Designing a nanobody against a Chryseobacterium sorting domain protein

The target is a secretion system C-terminal sorting domain-containing protein from Chryseobacterium.

Target sequence: MNTVNQTDILIYPNPVKSILNVKNVSKKAKYTIYSAAGQVISSGVILNNKIDVSRLINGLYVIDIDDVQGTAQRKFIKE

Starting nanobody, numbered sequentially along the chain: QVQLVESGGGLVQAGGSLRLSCAASGRTDSIARMGWFRQAPGKERESVAAISIVIGRAHYADSVKGRFTISRDNSKNTVYLQMNSLKPEDTAVYYCAARKRFNYKPLDHYDYWGQGTQVTVSS

Predicted structure:
Amino acid sequence: MNTVNQTDILIYPNPVKSILNVKNVSKKAKYTIYSAAGQVISSGVILNNKIDVSRLINGLYVIDIDDVQGTAQRKFIKE
Amino acid sequence: QVQLVESGGGLVQAGGSLRLSCAASGRTDSIARMGWFRQAPGKERESVAAISIVIGRAHYADSVKGRFTISRDNSKNTVYLQMNSLKPEDTAVYYCAARKRFNYKPLDHYDYWGQGTQVTVSS
């Protein structure tokens, strides 16, 4: 398995209000957001290095990023 | 809890094929990713292939790309590793592993591991 280095993929801001930026991904990268309870909240393609999280309720989430070169997982706080 | 049971290992001639299966049971709706790892005697365990359960995209180590295929059944409780064009260098114990959707552990951590199945490729 080719895994993208954890330090290469960045998400910001954290905490986030509306738009989660995702740095160092290809245009083919996809994501899945899970709640703290493990429920799938959303998934899709990462367009223009941004994910609209404005409709999430406040709390702790995990984002799984699946790119052609590998995968990464990051935690973020929605406020 | 999730339990993983591998099967399909065995002895095969170089150039041959094998299909490994990993049956998952228990709280399988908590799994984000499943993968195959292998460990040859005297070597560190290495990743072979993985699949994201929700997205379904497969990833492969360079050494097996084009020869191995990871897939899932319709229930998504079983993953397979189709191994074609096998080489003696593929000889190893193959392990199935699964990562939970939410945990605070490092990103390369897999939460559940099978007992392993031996694959031996003779020249």
């Amino acid at each position: 398995m080719n895994t993208v280095n954890q330090t290469d993929i960045l998400i910001y801001p954290n905490p986030v209000k509306s738009i989660l930026n995702v740095k160092n991904v290809s245009k083919k990268a996809k994501y899945t957001i899970y709640s703290a309870a493990g429920q799938v909240i959303s998934s899709g393609v990462i367009l223009n290095n941004k994910i609209d999280v404005s409709r999430l309720i406040n709390g702790l989430y995990v984002i799984d990023i699946d790119d052609v070169q590998g995968t990464a997982q990051r935690k973020f706080i929605k406020e | 809890q999730v339990q993983l049971v591998e099967s399909g290992g065995g002895l095969v001639q170089a150039g041959g094929s094998l299909r490994l299966s990993c049956a998952a049971s228990g709280r399988t709706d908590s799994i984000a990713r499943m993968g195959w790892f292998r460990q040859a005697p005297g070597k560190e365990r290495e990743s072979v292939a993985a699949i994201s359960i929700v997205i379904g995209r497969a990833h492969y180590a360079d050494s097996v790309k084009g020869r191995f295929t990871i897939s899932r059944d319709n229930s998504k409780n079983t993953v397979y590793l189709q191994m074609n064009s096998l080489k003696p260098e593929d000889t190893a114990v193959y392990y199935c592993a699964a990562r939970k959707r939410f945990n605070y552990k490092p990103l390369d951590h897999y939460d559940y591991w099978g007992q392993g199945t031996q694959v031996t490729v003779s020249s």

All structures and binding effects described here are predicted by computation, not measured in a laboratory.

How is replacing the binder's Ala32 with Met, in CDR1, predicted to alter the interaction?

Result: It is greatly diminished. Ala32 rests against the target's Tyr34, and with Met the complex cannot be modelled reliably. There is probably too little room for a long side chain. The starting design remains the template for further replacements.

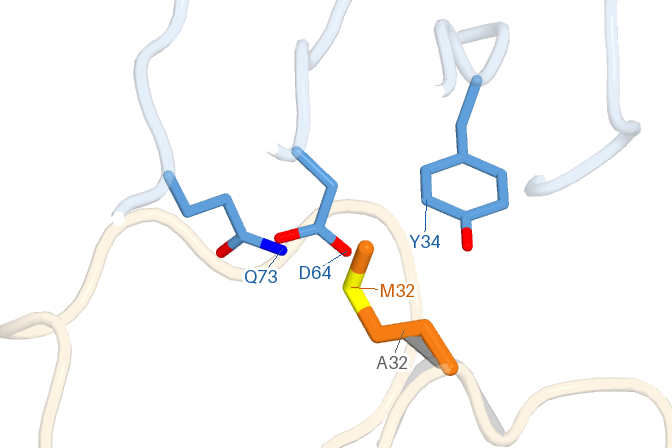
Ala32 to Met overlaid on the template pose near target Tyr34, Asp64 and Gln73, with the old side chain gray, the new one orange and target residues blue. Here and below, any dashes link polar atoms that lie close in one sampled model; only those that persist from model to model count as bonds in the text.

Say we change the binder's Phe102 to Arg, in CDR3. Gain, loss, or no real change?

Result: A large predicted loss, with no dependable pose. Phe102 lies on the target's Ala36, Leu60 and Val62, a nonpolar patch that likely suits a ring far better than a charge.

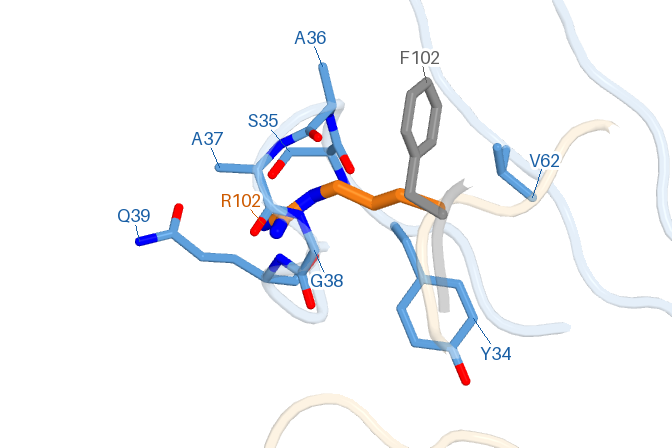
Phe102 to Arg overlaid on the template pose near target Ala36 and Val62.

Is Arg101 to Phe, in the binder's CDR3, expected to enhance or reduce affinity?

Result: It is expected to reduce it sharply. Arg101 lies against the target's Tyr34 and Gly38, while the Phe design finds no convincing position. A rigid ring apparently cannot stand in for arginine's flexible chain and polar tip.

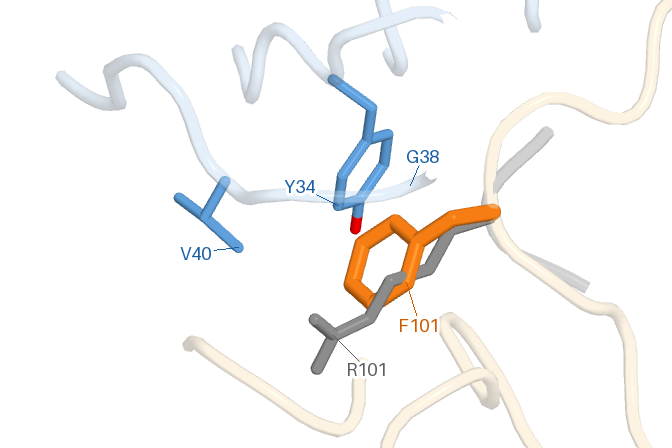
Arg101 to Phe overlaid on the template pose near target Tyr34 and Gly38.

Would a design with Arg57 to His, in CDR2, bind less well than the template?

Result: No, about as well, by prediction. Arg57 forms a salt bridge with the target's Asp66 and hydrogen bonds to the backbone of Lys28 and Asp66, but sits near the like-charged Lys30. In a shifted pose, His touches Lys30 and hydrogen bonds to Asp66. Relief from repulsion may offset the lost bridge. The template keeps Arg.

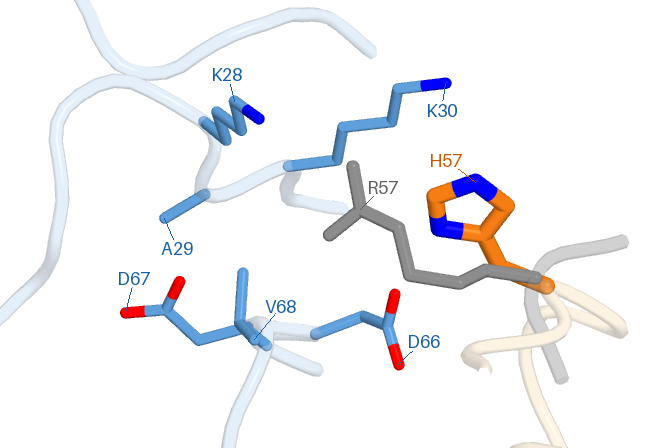
Arg57 to His with target Lys28, Lys30 and Asp66.

What does His59 to Ile, in the binder's CDR2, do to the modelled interaction?

Result: It weakens it greatly, leaving no reliable pose. His59 touches the target's Val68 and hydrogen bonds to Asp66 and the backbone of Asp67. Isoleucine's side chain cannot form such bonds, which plausibly explains the loss.

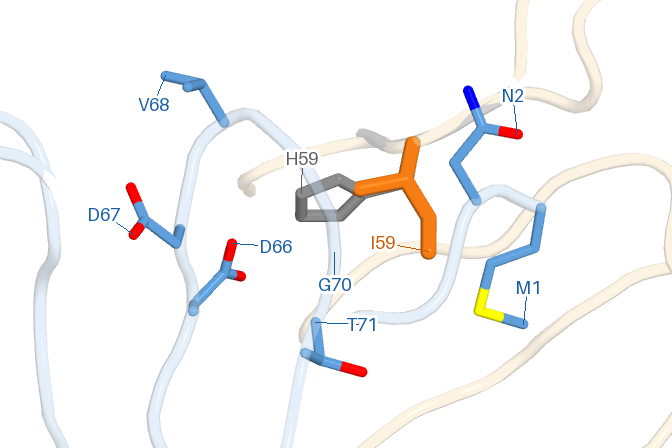
His59 to Ile overlaid on the template pose near target Asp66, Asp67 and Val68.

Suppose the binder's Lys100 becomes Tyr, in CDR3. Does binding gain, lose or hold steady?

Result: It is predicted to lose, and the pose becomes uncertain. Lys100 only grazes the target's Gln73, so its contacts do not explain this.

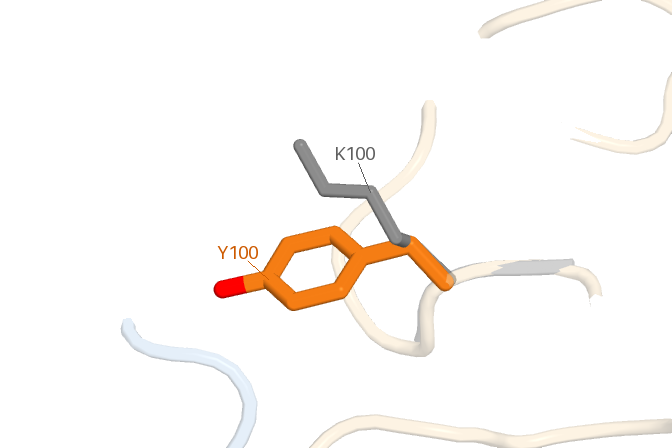
Lys100 to Tyr overlaid on the template pose, with no target residue near enough to draw.

Should Tyr104 to Phe, in the binder's CDR3, raise or lower affinity?

Result: It is expected to raise it greatly. Tyr104 hardly reaches the target's Lys75, whereas Phe settles against both Lys75 and Leu60. The binder's Phe102 also gains contact with target Ser35, and its Arg57 with target Asp67. Shedding the hydroxyl probably lets the ring sit closer to nonpolar surface. This design becomes the template.

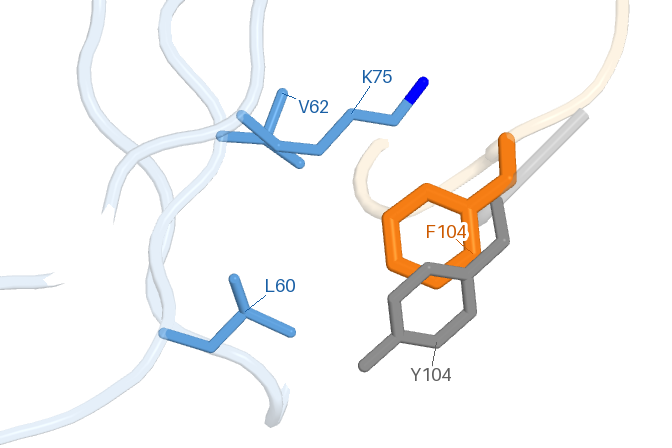
Tyr104 to Phe with target Leu60, Val62 and Lys75.

Would Arg33 to Glu, in CDR1, leave the binder weaker than the new template?

Result: Yes, much weaker by prediction, with no trustworthy pose. Arg33 rests on the target's Thr71, and in the starting design it also pairs with Asp64. That aspartate would likely repel Glu.

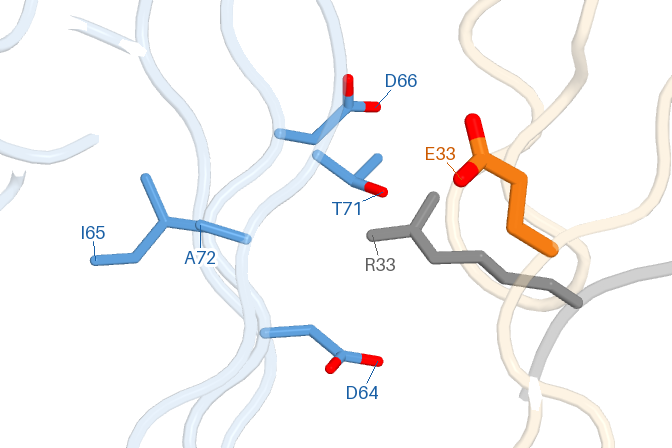
Arg33 to Glu with target Asp64, Asp66 and Thr71.

How does the binder's Arg57 to Glu replacement affect the computed interaction?

Result: It is severely diminished, and no credible pose emerges. Arg57 lies against the target's Asp66 and Asp67. Since His is tolerated here, the likely problem is adding a negative charge beside two aspartates, more than removing a positive one.

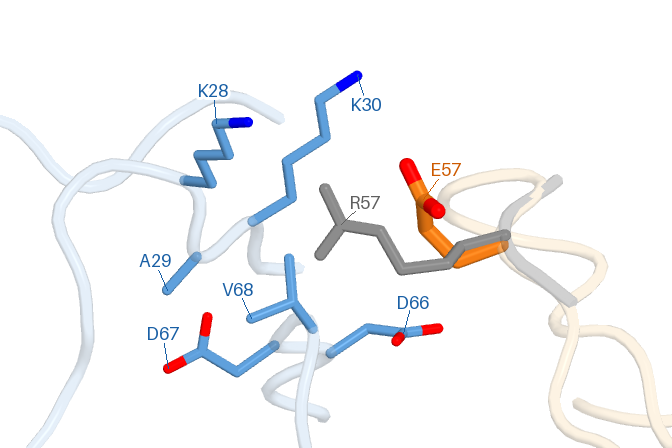
Arg57 to Glu overlaid on the template pose near target Lys30, Asp66 and Asp67.

Say we change the binder's Leu107 to Ser, in CDR3. Is that a gain, a loss or neither?

Result: A predicted gain. Leu107 touches the target's Asn5 and Gln73. Ser instead touches Gln6 and Ala72 and hydrogen bonds to Arg74 and the backbone of Gln73. The binder's Lys100 adds a backbone hydrogen bond to Gln73. A small polar residue seems to let the loop approach this strand. The design becomes the template.

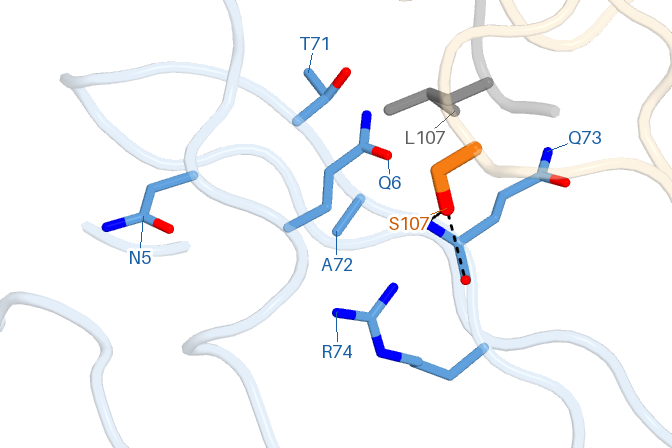
Leu107 to Ser with target Gln6, Ala72, Gln73 and Arg74.

Is Arg57 to Phe in the binder expected to enhance or reduce affinity?

Result: Neither, by prediction. Phe gives up arginine's salt bridge and hydrogen bonds but lies against the target's Lys30, Asp66 and Asp67. The binder's Arg33 gains a salt bridge to Asp66, while its Ser52 loses a hydrogen bond there. These changes appear to balance, and Arg stays.

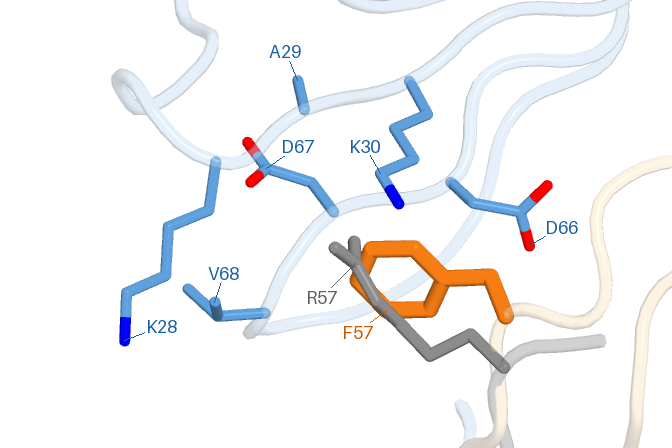
Arg57 to Phe with target Lys30, Asp66 and Asp67.

Would a binder carrying Arg33 to Asn bind less well than the template?

Result: Yes, it is predicted to. Asn hydrogen bonds to the target's Thr71, which Arg merely touches, but the binder's Arg99 loses a hydrogen bond to target Gln73 and its Phe104 leaves target Lys75. With Glu faring badly too, a long, positive side chain seems preferred beside these acidic residues.

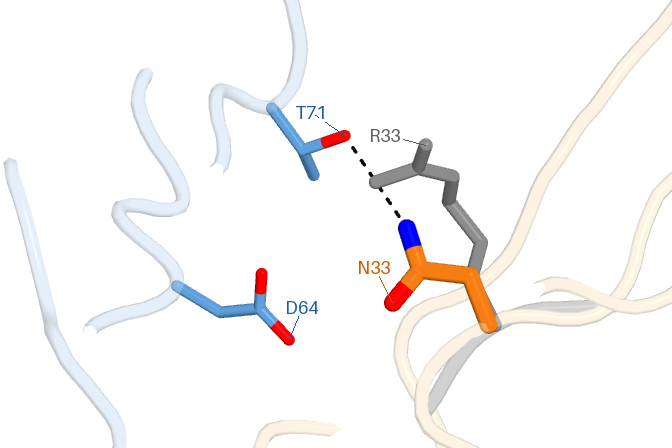
Arg33 to Asn with target Asp64 and Thr71.

How is Ser52 to Tyr, in the binder's CDR2, predicted to change the interaction?

Result: It is greatly diminished, with no well-defined pose. Ser52 hydrogen bonds to the target's Asp66. Tyr also has a hydroxyl, but its ring is probably too bulky for this spot.

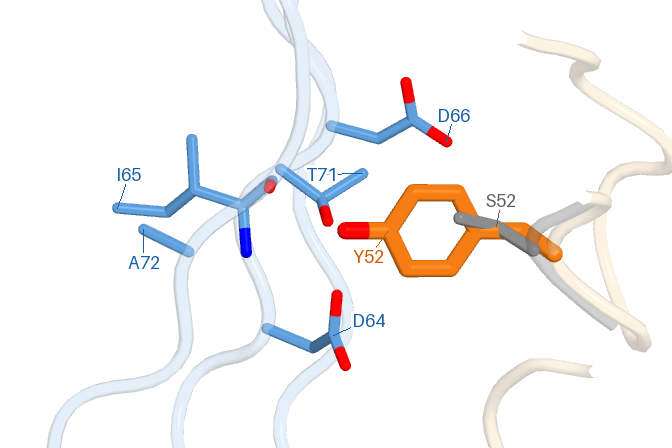
Ser52 to Tyr overlaid on the template pose near target Asp64, Asp66 and Thr71.

Suppose the binder's Ser107 becomes Arg. Gain, loss, or no real change?

Result: A predicted loss. Serine's hydrogen bonds to the target's Gln73 and Arg74 disappear, and Arg only brushes Thr3, Gln6, Thr71 and Ala72. Like Leu, it may be too large for a close approach.

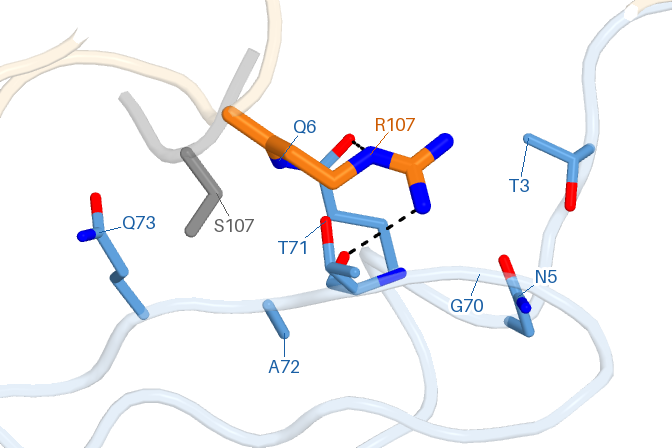
Ser107 to Arg with target Thr3, Gln6, Ala72 and Gln73.

Should Asn103 to Ser, in the binder's CDR3, strengthen or weaken binding?

Result: It is expected to strengthen it. In the template, Asn103 makes only faint contact with the target's Lys75, while Ser forms a backbone hydrogen bond to it, as Asn does in the starting design. The smaller side chain may help the backbone settle, although some contacts fade, including binder Phe104 with target Leu60. This design becomes the template.

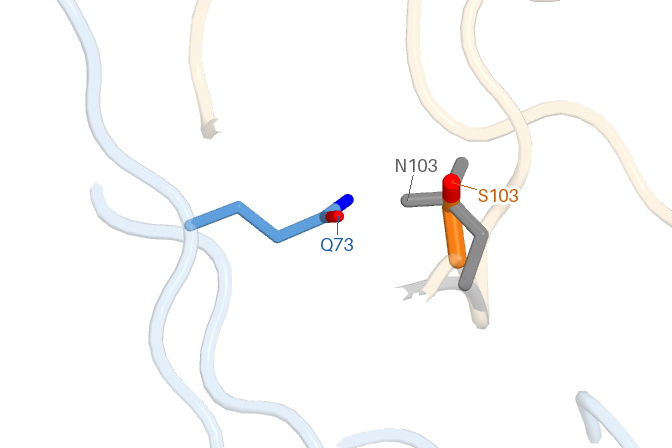
Asn103 to Ser with target Gln73.

Would a design with Arg101 to Leu bind less well than this template?

Result: Yes, far less well in the prediction. Leu still touches the target's Tyr34 and Gly38 but loses arginine's hydrogen bond to the Gly38 backbone. The pose shifts, and the binder's Ala32 and Val54 come away from Tyr34. Together with the Phe design, this suggests that nonpolar contact alone is insufficient here.

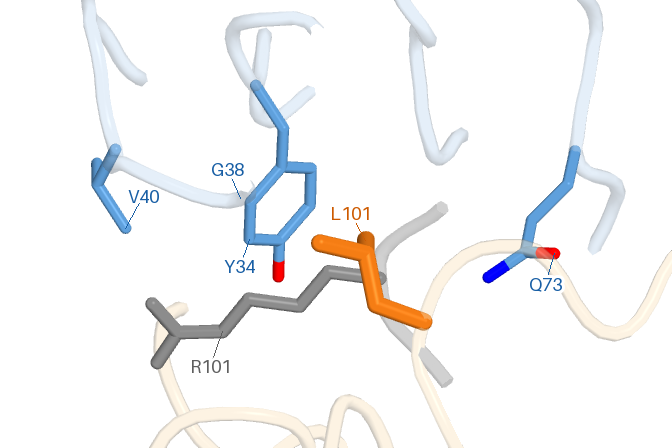
Arg101 to Leu with target Tyr34, Gly38 and Val40.

What does Asp29 to Leu, in the binder's CDR1, do to the modelled interaction?

Result: It leaves it essentially unaltered. Both residues just skim the target's Gly38, so this position seems peripheral. The template keeps Asp.

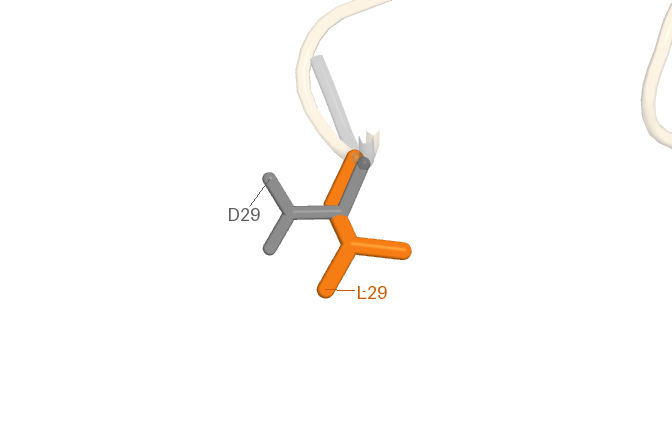
Asp29 to Leu, with no target residue near enough to draw.

Say we change the binder's Ser103 to Gln. Does binding gain, lose or hold steady?

Result: It is predicted to lose. The backbone hydrogen bond to the target's Lys75 goes, and Gln scarcely touches Gln73. Ser outdoes both Asn and Gln, suggesting that small size helps here.

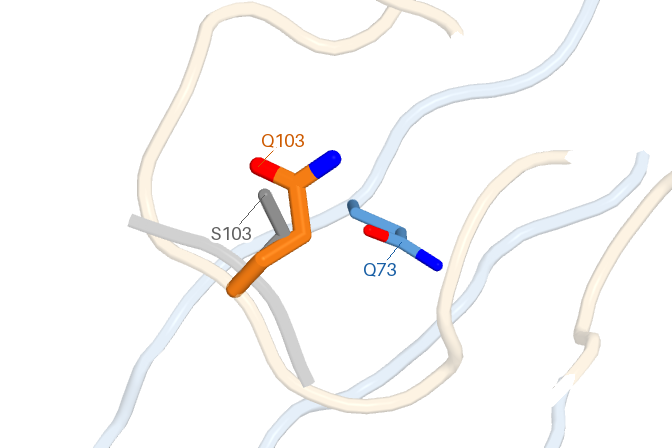
Ser103 to Gln with target Gln73.

The best design carries Tyr104 to Phe, Leu107 to Ser and Asn103 to Ser. It has a confidently modelled interface and is predicted to bind far better than the starting nanobody.

Final sequence: QVQLVESGGGLVQAGGSLRLSCAASGRTDSIARMGWFRQAPGKERESVAAISIVIGRAHYADSVKGRFTISRDNSKNTVYLQMNSLKPEDTAVYYCAARKRFSFKPSDHYDYWGQGTQVTVSS

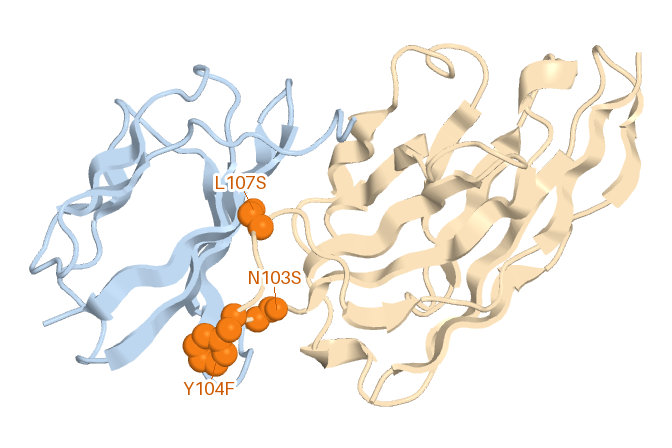
The final complex, with the target pale blue, the binder pale orange and the replaced side chains as orange spheres.

What does this target want from a binder?

In CDR3, the predictions favor Phe102 on the target's nonpolar Ala36, Leu60 and Val62, and Phe104 against target Lys75. They favor small serines at binder positions 103 and 107, hydrogen bonding to target Lys75 and Gln73. Around the target's Tyr34, they favor a compact Ala32 and an Arg101 that can also reach the target's Gly38 backbone.

Facing the target's acidic Asp64, Asp66 and Asp67, they favor positive or hydrogen-bonding binder residues: Arg33, Ser52 and His59. Binder position 57 accepts Arg, His or Phe, and position 29 accepts Asp or Leu.

In the binder, the predictions argue against negative charge at 33 or 57, bulk at 32, 52, 103 or 107, nonpolar replacements at 59 or 101, Arg at 102 and Tyr at 100.